Mutating a minibinder against a JAB domain-containing protein

Our target is a JAB domain-containing protein, with this sequence: MVKLTLPAEWRVRLIDELERAGSHEIGGIVMGEQLAPGEFRIAEMTFQRRGGLVASFVRNAKWALYSLCNFFSRTEHRYQQFNYLGEWHSHPLFAPAPSKRDHATMIDLTCHGETGANFLILMIARLDASRSLEGSVTVYLPNGTVGAGILRDDESLGRRGRAIE

We begin from this 68-residue minibinder: DIKKVLKKLRKDEKKFMKELYAFAFDLQNNYSKYSDEELPKKEKKKLKKMEKQFDKLLKRVEKELKKQ

Structure prediction before any mutation:
């Protein structure tokens, strides 16, 4: 079971971006830190409009590449601990879960035999009417297995800013 | 036609994202050899190739938009 922690700073940023996007879908890539086997923390997300003009979609893909390379540089090329985890996007008008098309896309990305892919995640997010974040995590394995993951807030890390050292 | 261009670009985007995933996981699988180094020469070459593919796609899109 994959556990994915959404740190407070990224949760705040995500809520702001979702509110600003309104009914428009946004999304991007998710890069993270491995905390333990099957346990990850989001270390960076990108925020891009989906379904826009053709030129903007091509620019979004180029931005994802540069964002990933910048992430590797900032994490000192520790690829086993800090790496690409998958994608996220919003469902502003729908359930915060993958559609049939989402599943098919992710299965295709994981199963069609490119070397190096071990698993991919898809995080789906939305805001409810009270500006509360709802989300889901789904894990896709190379053998076609699809499993549910757990999206967690940073509560398990306690109150770091309050600790007396 | 813009519809045809959009279909082709979505197909090309999917292929690009597959290459990005493969690039990231190739680094992860081979990382034990490169833990304290910048991207290996082989991986830098892959990155440049991906950038070139991407720039070609962008130029094609811009050309097709001029026809509208």
């Amino acid at each position: 079971m994959v556990k994915l922690t959404l740190p407070a700073e990224w949760r705040v940023r995500l809520i702001d971006e979702l509110e600003r996007a309104g009914s428009h879908e946004i999304g991007g890539i998710v890069m993270g830190e491995q905390l333990a086997p099957g346990e990850f923390r989001i270390a960076e997300m990108t925020f891009q409009r989906r379904g826009g003009l053709v030129a903007s979609f091509v620019r979004n893909a180029k931005w994802a590449l540069y964002s990933l390379c910048n992430f590797f540089s900032r994490t000192e090329h520790r690829y086993q601990q800090f790496n690409y985890l998958g994608e996220w996007h919003s469902h502003p008008l729908f359930a915060p879960a993958p559609s049939k098309r989402d599943h098919a896309t992710m299965i295709d990305l994981t199963c069609h035999g490119e070397t190096g892919a071990n698993f991919l995640i898809l995080m789906i997010a939305r805001l409810d009417a009270s500006r509360s974040l709802e989300g889901s995590v789904t894990v896709y394995l190379p053998n076609g297995t699809v499993g549910a993951g757990i999206l967690r807030d940073d509560e398990s890390l306690g109150r770091r800013g309050r600790a007396i050292e | 036609d813009i519809k045809k261009v959009l279909k082709k670009l979505r197909k090309d985007e999917k292929k690009f994202m597959k290459e990005l995933y493969a690039f990231a996981f190739d680094l992860q699988n081979n990382y034990s050899k490169y833990s304290d180094e910048e991207l290996p020469k082989k991986e830098k070459k892959k990155l440049k190739k991906m950038e070139k593919q991407f720039d070609k796609l962008l130029k094609r899109v811009e050309k097709e938009l001029k026809k509208q």

All the structures and binding effects here come from computed predictions rather than measurements.

In the first step, the binder receives E13D in its first helix and L58M in its second, and the variant is expected to fall short of the starting design in binding the target. One mutation shortens an acidic side chain, and the other makes a hydrophobic one more flexible. Neither design can be placed reliably on the target, so contacts offer no explanation.

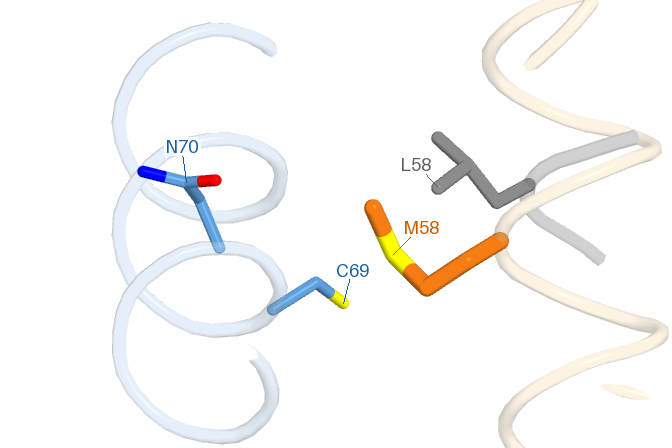
L58M near target Cys69 and Asn70, with the old binder overlaid on the new pose, the old side chain gray, the new one orange and target residues blue. Each close-up shows one of several predicted models, with close polar atoms joined by dashes; the text goes by what most predictions agree on, which may be fewer bonds.

Next, L9R with N29S weakens predicted binding. The binder's first helix trades a hydrophobic leucine for a positive charge, and an amide for a small hydroxyl. The binding mode is still uncertain, and we keep the starting design as the parent sequence.

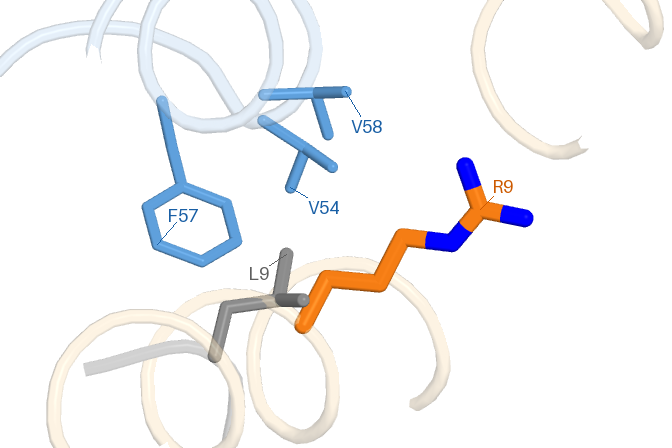
L9R beside target Val54, Phe57 and Val58.

Should D26V and E37K be adopted, the target is predicted to be held more weakly. Each binder helix loses a negative charge, but without a dependable model of the complex we cannot say why that might hurt.

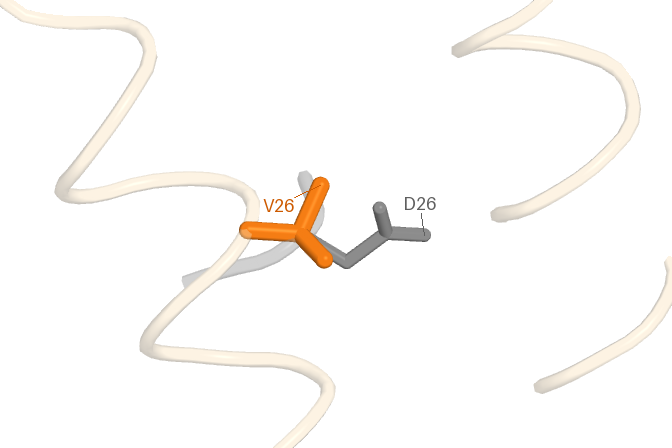
D26V, with no target residue near enough to draw.

Y31V and F54L, placed together in the parent sequence, seem inconsequential for computed binding. Two aromatic side chains of the binder become smaller aliphatic ones, and its position on the target remains unresolved. We carry mutations forward only when the prediction improves, so these are left behind.

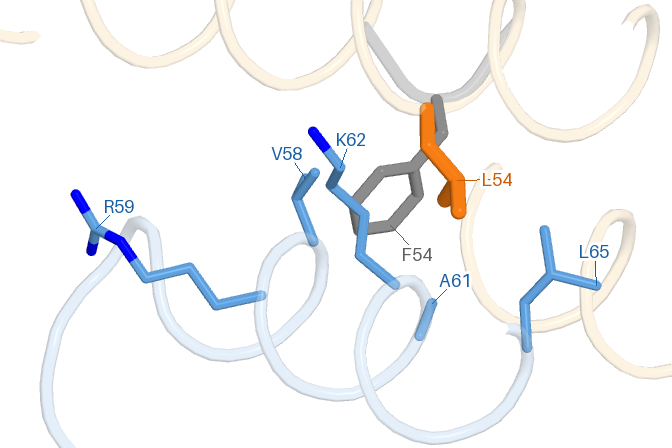
F54L among target Val58, Ala61, Lys62 and Leu65.

Predicted binding by the M17R and L58E variant surpasses that of the parent sequence, and now we have a pose we can read. Binder Arg17 forms a salt bridge with target Glu87 and lies against target Leu109. On the other helix, binder Glu58 pairs with target Lys62 and rests on target Val58. Both new side chains offer a carbon stem for packing and a complementary charge, which methionine and leucine lack. That may be what fixes the binder's orientation, though we cannot divide the credit. Both enter the parent sequence.

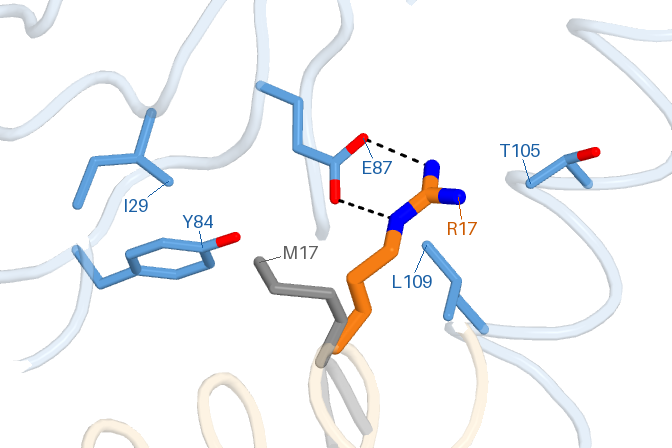
M17R with target Tyr84, Glu87, Thr105 and Leu109.

Given F25T and E38S, the variant is expected to bind about as well as the parent sequence. Binder Phe25 lies against target Ala117 and Asn118, whereas the smaller threonine only brushes that loop. Binder Ser38 keeps the backbone hydrogen bond that Glu38 makes to target His77 and adds one to Tyr79, while binder Tyr21 gains contact with target Gly113. Gains and losses may cancel.

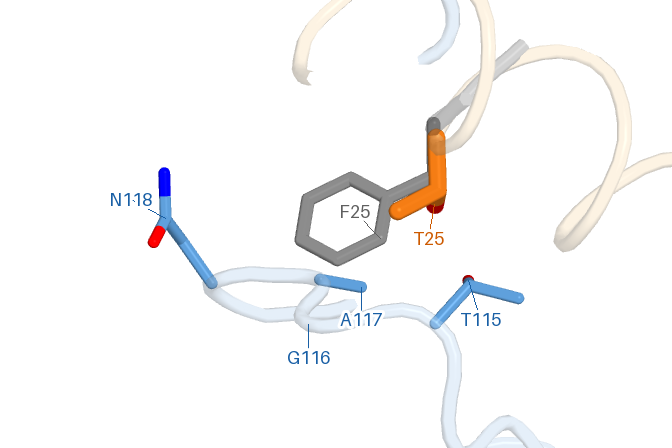
F25T beside target Thr115, Gly116, Ala117 and Asn118.

R17Q with F25Y weakens modelled binding, and the pose becomes uncertain again. A neutral glutamine cannot replace the salt bridge from binder Arg17 to target Glu87, which makes it a plausible cause. But the hydroxyl added to the binder's ring at position 25 could also contribute.

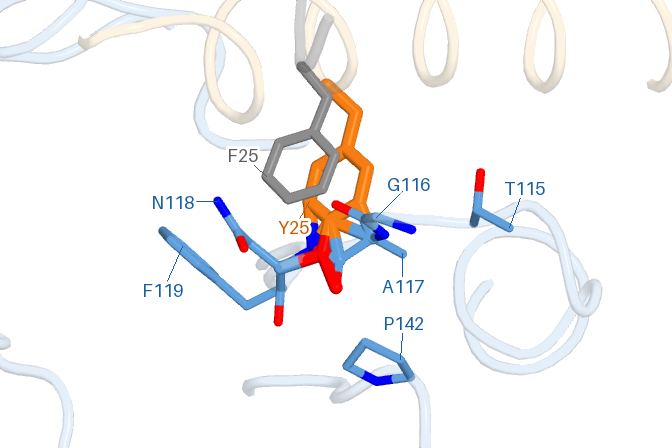
F25Y near target Ala117, Asn118, Phe119 and Pro142.

Should we adopt L6V and L9F, the target is expected to be held about equally tightly. Before and after, binder position 6 touches target Val54, and position 9 touches target Val54 and Phe57. This nonpolar patch appears to accept hydrophobic partners of different sizes.

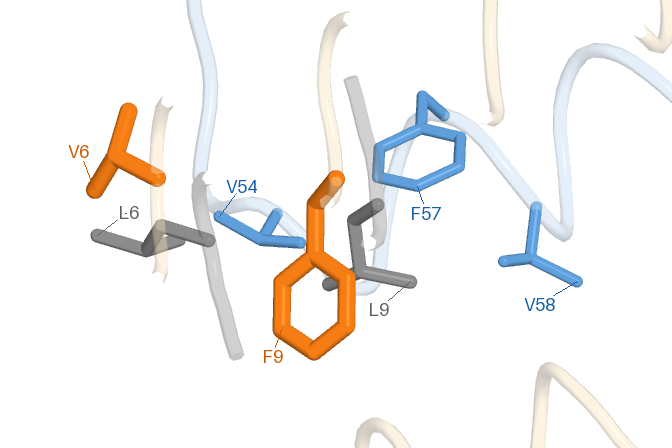
L6V and L9F with target Val54, Phe57 and Val58.

It seems that L9I with E38V is unfavorable to predicted binding. In the parent sequence, Leu9 covers target Val54 and Phe57, and Glu38 has its backbone hydrogen bond to target His77. The variant has no trustworthy pose. Both new residues branch close to the backbone, which can be costly in a helix, but this step cannot tell us whether either alone is harmful.

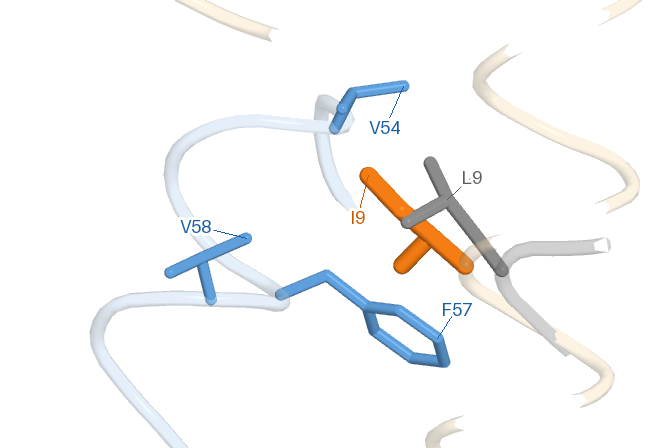
L9I near target Val54, Phe57 and Val58.

Computed binding by the L9K and E13K variant trails far behind that of the parent sequence. Binder Leu9 and Glu13 both lean on target Phe57, with Leu9 also reaching target Val54, and once both are lysines the binder has no reliable placement. Putting a charge on a hydrophobic patch is a likely penalty, and reversing the charge one turn away may add to it.

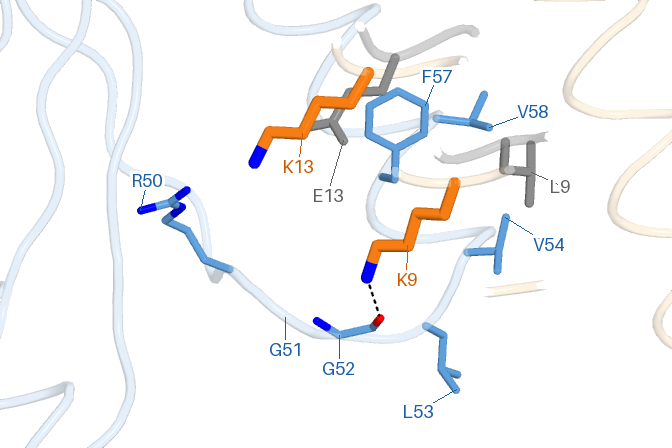
L9K and E13K near target Arg50, Val54, Phe57 and Val58.

Given N29M and E38S, we expect binding to fall short of the parent sequence. Binder position 29 has no lasting target contact in either form. This time binder Ser38 only grazes target His77 and Tyr79, without the backbone hydrogen bond, although binder Lys18 gains contact with target His112. The lost bond may matter, but the same serine kept it when paired with F25T, so we cannot simply blame E38S.

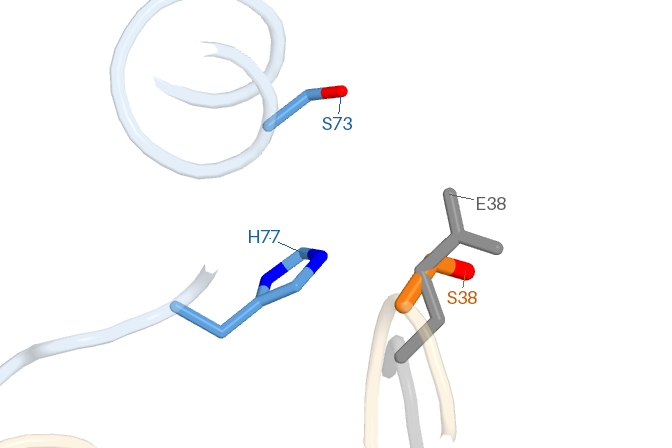
E38S beside target Ser73 and His77.

A22N with V61I improves predicted binding. Locally, little changes: binder position 22 shifts its faint contact from target Thr115 to Ala117, and binder Ile61 sits on target Val54 and Ala55 as valine did. Elsewhere, binder Tyr21 meets target Thr110, binder Leu39 meets target His77, and binder Gln28 gains a backbone hydrogen bond to target Gln80. The benefit may come from a small resettling of the interface. We keep both mutations.

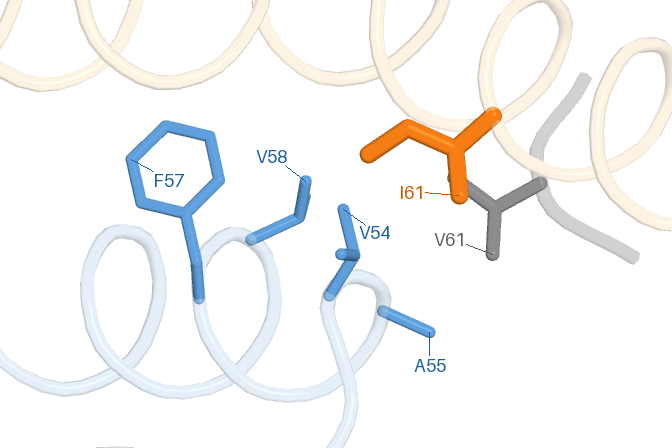
V61I with target Val54, Ala55, Phe57 and Val58.

Should D12K and F25Q be adopted, the target is predicted to be held more tightly. Binder Asp12 only skims target Phe57, and the lysine has no consistent partner in this model. Binder Gln25 stays against target Asn118 and adds a hydrogen bond to it, something a phenylalanine ring cannot do. That may outweigh the loss of packing on target Ala117 by binder positions 21 and 25, although the charge reversal could help too. Both join the parent sequence.

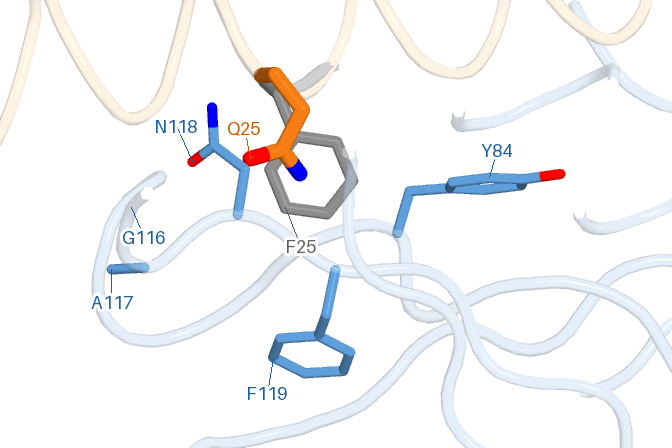
F25Q near target Tyr84, Ala117, Asn118 and Phe119.

P40I, on its own, appears favorable to modelled binding. Binder Pro40, early in the second helix, makes only glancing contact with target Tyr79, while isoleucine settles against target His77. Binder Phe16 also gains target Ala64, and binder Phe23 gains target Leu65 and Phe72. In exchange, binder Tyr31 leaves target Tyr79, and binder Glu37 loses a backbone hydrogen bond to target His77. Here the credit belongs to one mutation, which perhaps both adds nonpolar surface and relieves proline's constraint on the helix. We carry it forward.

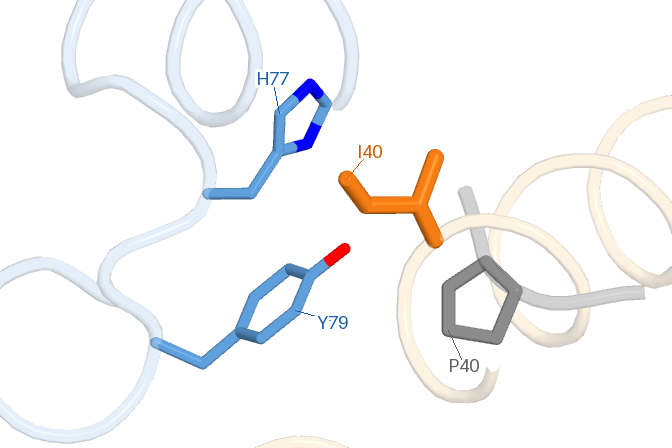
P40I beside target His77 and Tyr79.

Predicted binding by the E13W and Q25T variant resembles that of the parent sequence. Binder position 13 moves from target Phe57 to Asn60 and Ala61. Binder Thr25 touches target Ala117 but gives up the hydrogen bond to Asn118, and binder Ile61 picks up contact with target Val54. The large tryptophan brings no net gain in this pairing.

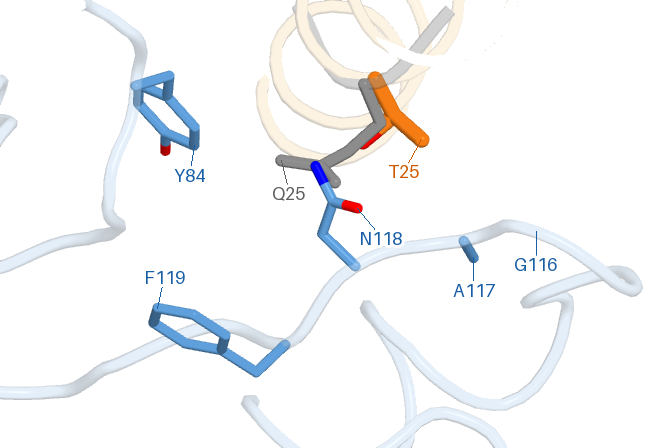
Q25T near target Tyr84, Ala117, Asn118 and Phe119.

Given Y21E and E43T, the variant is expected to bind far more weakly than the parent sequence. Binder Tyr21 spans target Tyr84, Thr110 and Leu120, and glutamate retains only Leu120, bringing a charge to a nonpolar neighbor. Binder Glu43 lies along target Phe72 and Tyr79 and hydrogen bonds to His77 and Tyr79, whereas the short threonine just brushes target Cys69. Binder Phe16 and Phe23 lose some packing too, though Ile61 gains target Val54. Either mutation could account for much of the drop.

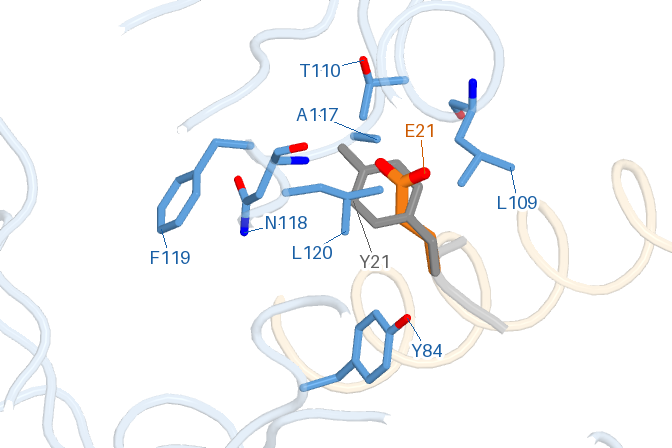
Y21E among target Tyr84, Leu109, Thr110 and Leu120.

L27M with F54Y has essentially no effect on computed binding. Binder position 27 keeps target Tyr79 but loses Phe72, and binder position 54 keeps target Ala61, Lys62 and Leu65 but loses Val58. Meanwhile binder Phe16 shifts from target Ala64 and Leu65 to Phe57, and binder Ile61 gains target Ala55. The hydrophobic face seems able to rearrange around conservative changes.

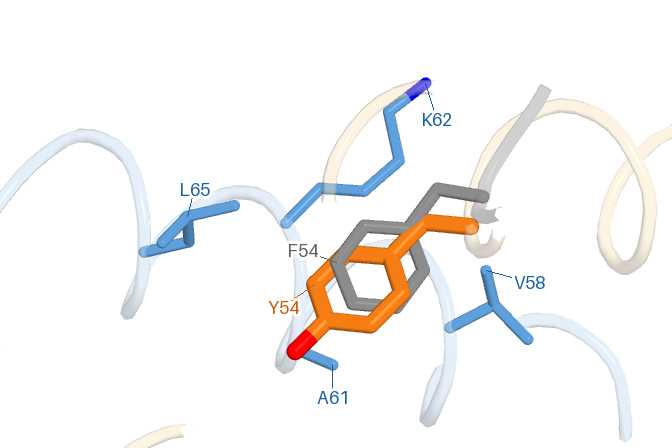
F54Y among target Val58, Ala61, Lys62 and Leu65.

Should L9I be adopted alone, we expect the target to be held about as tightly as before. The binder's isoleucine covers target Val54 and Phe57 just as leucine does. This points toward E38V as the trouble in the earlier pair, although the parent sequence has changed since then.

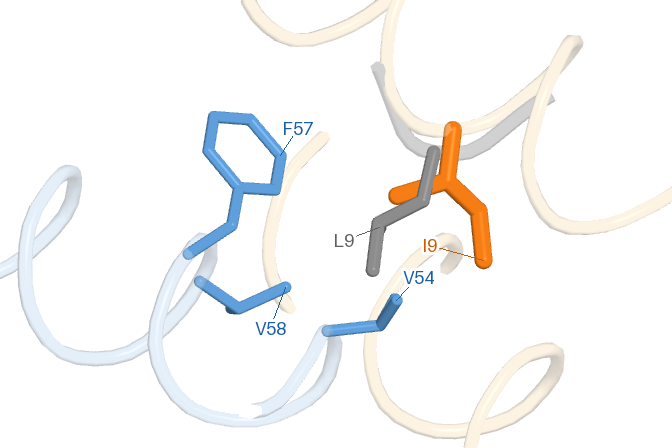
L9I with target Val54, Phe57 and Val58.

It seems that Y31V with L47V is favorable to predicted binding. Binder Tyr31 rests on target Gln80, while valine only grazes target Tyr79 and Gln80. Binder Val47 keeps leucine's contacts with target Leu65 and Cys69 but not Tyr66. Binder Phe16 gains target Phe57, and binder Phe23 loses target Cys69. These contacts do not readily explain the improvement. Both mutations are kept.

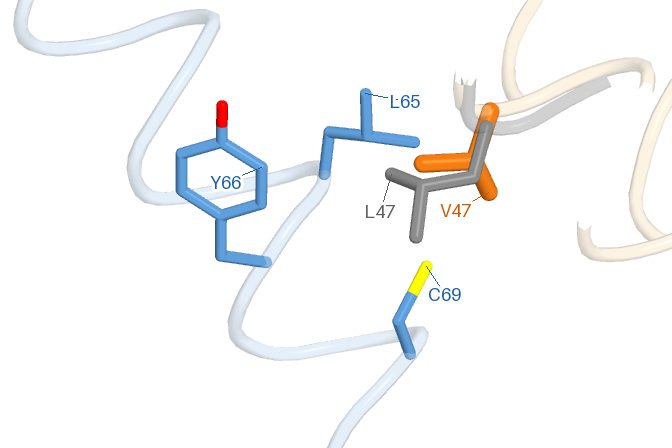
L47V beside target Leu65, Tyr66 and Cys69.

That gives us the best design overall, carrying D12K, M17R, A22N, F25Q, Y31V, P40I, L47V, L58E and V61I. Its interface is confidently modelled, and it is predicted to bind far better than the starting design. Here is its sequence: DIKKVLKKLRKKEKKFRKELYNFAQDLQNNVSKYSDEELIKKEKKKVKKMEKQFDKLEKRIEKELKKQ

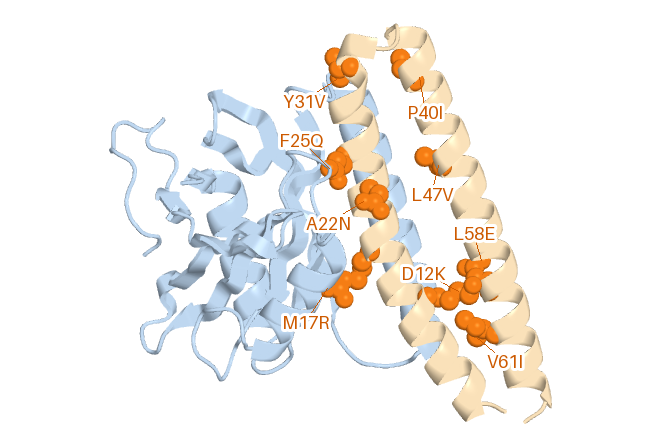
The final complex, with the target pale blue, the binder pale orange and side chains that differ from the start as orange spheres.

So what does this target want? The predictions favor a broad hydrophobic face laid along the target's helical surface from Val54 to Phe72. The binder supplies it with Leu6, Leu9, Phe16, Leu20, Phe23 and Leu27 on one helix, and Val47, Met50, Phe54 and Leu57 on the other. Several of these positions accept other hydrophobic shapes, and bigger is not necessarily better.

Around that face, the predictions favor specific partners: binder Arg17 for target Glu87, binder Glu58 for target Lys62, and binder Glu43 for hydrogen bonds to target His77 and Tyr79. They also favor an aromatic ring at binder position 21 against target Tyr84 and Leu120, glutamine at 25 beside target Asn118, and isoleucine over proline at 40 beside target His77. Only that last preference is isolated by a single mutation, and the hydrogen bond from Gln25 does not persist in the final model.

What the predictions disfavor, judging from paired mutations, is positive charge at binder positions 9 and 13 by the target's Val54 and Phe57, loss of the charge at binder position 17, valine at 38, and replacing the binder's Tyr21 and Glu43 with side chains that cannot reach the same partners.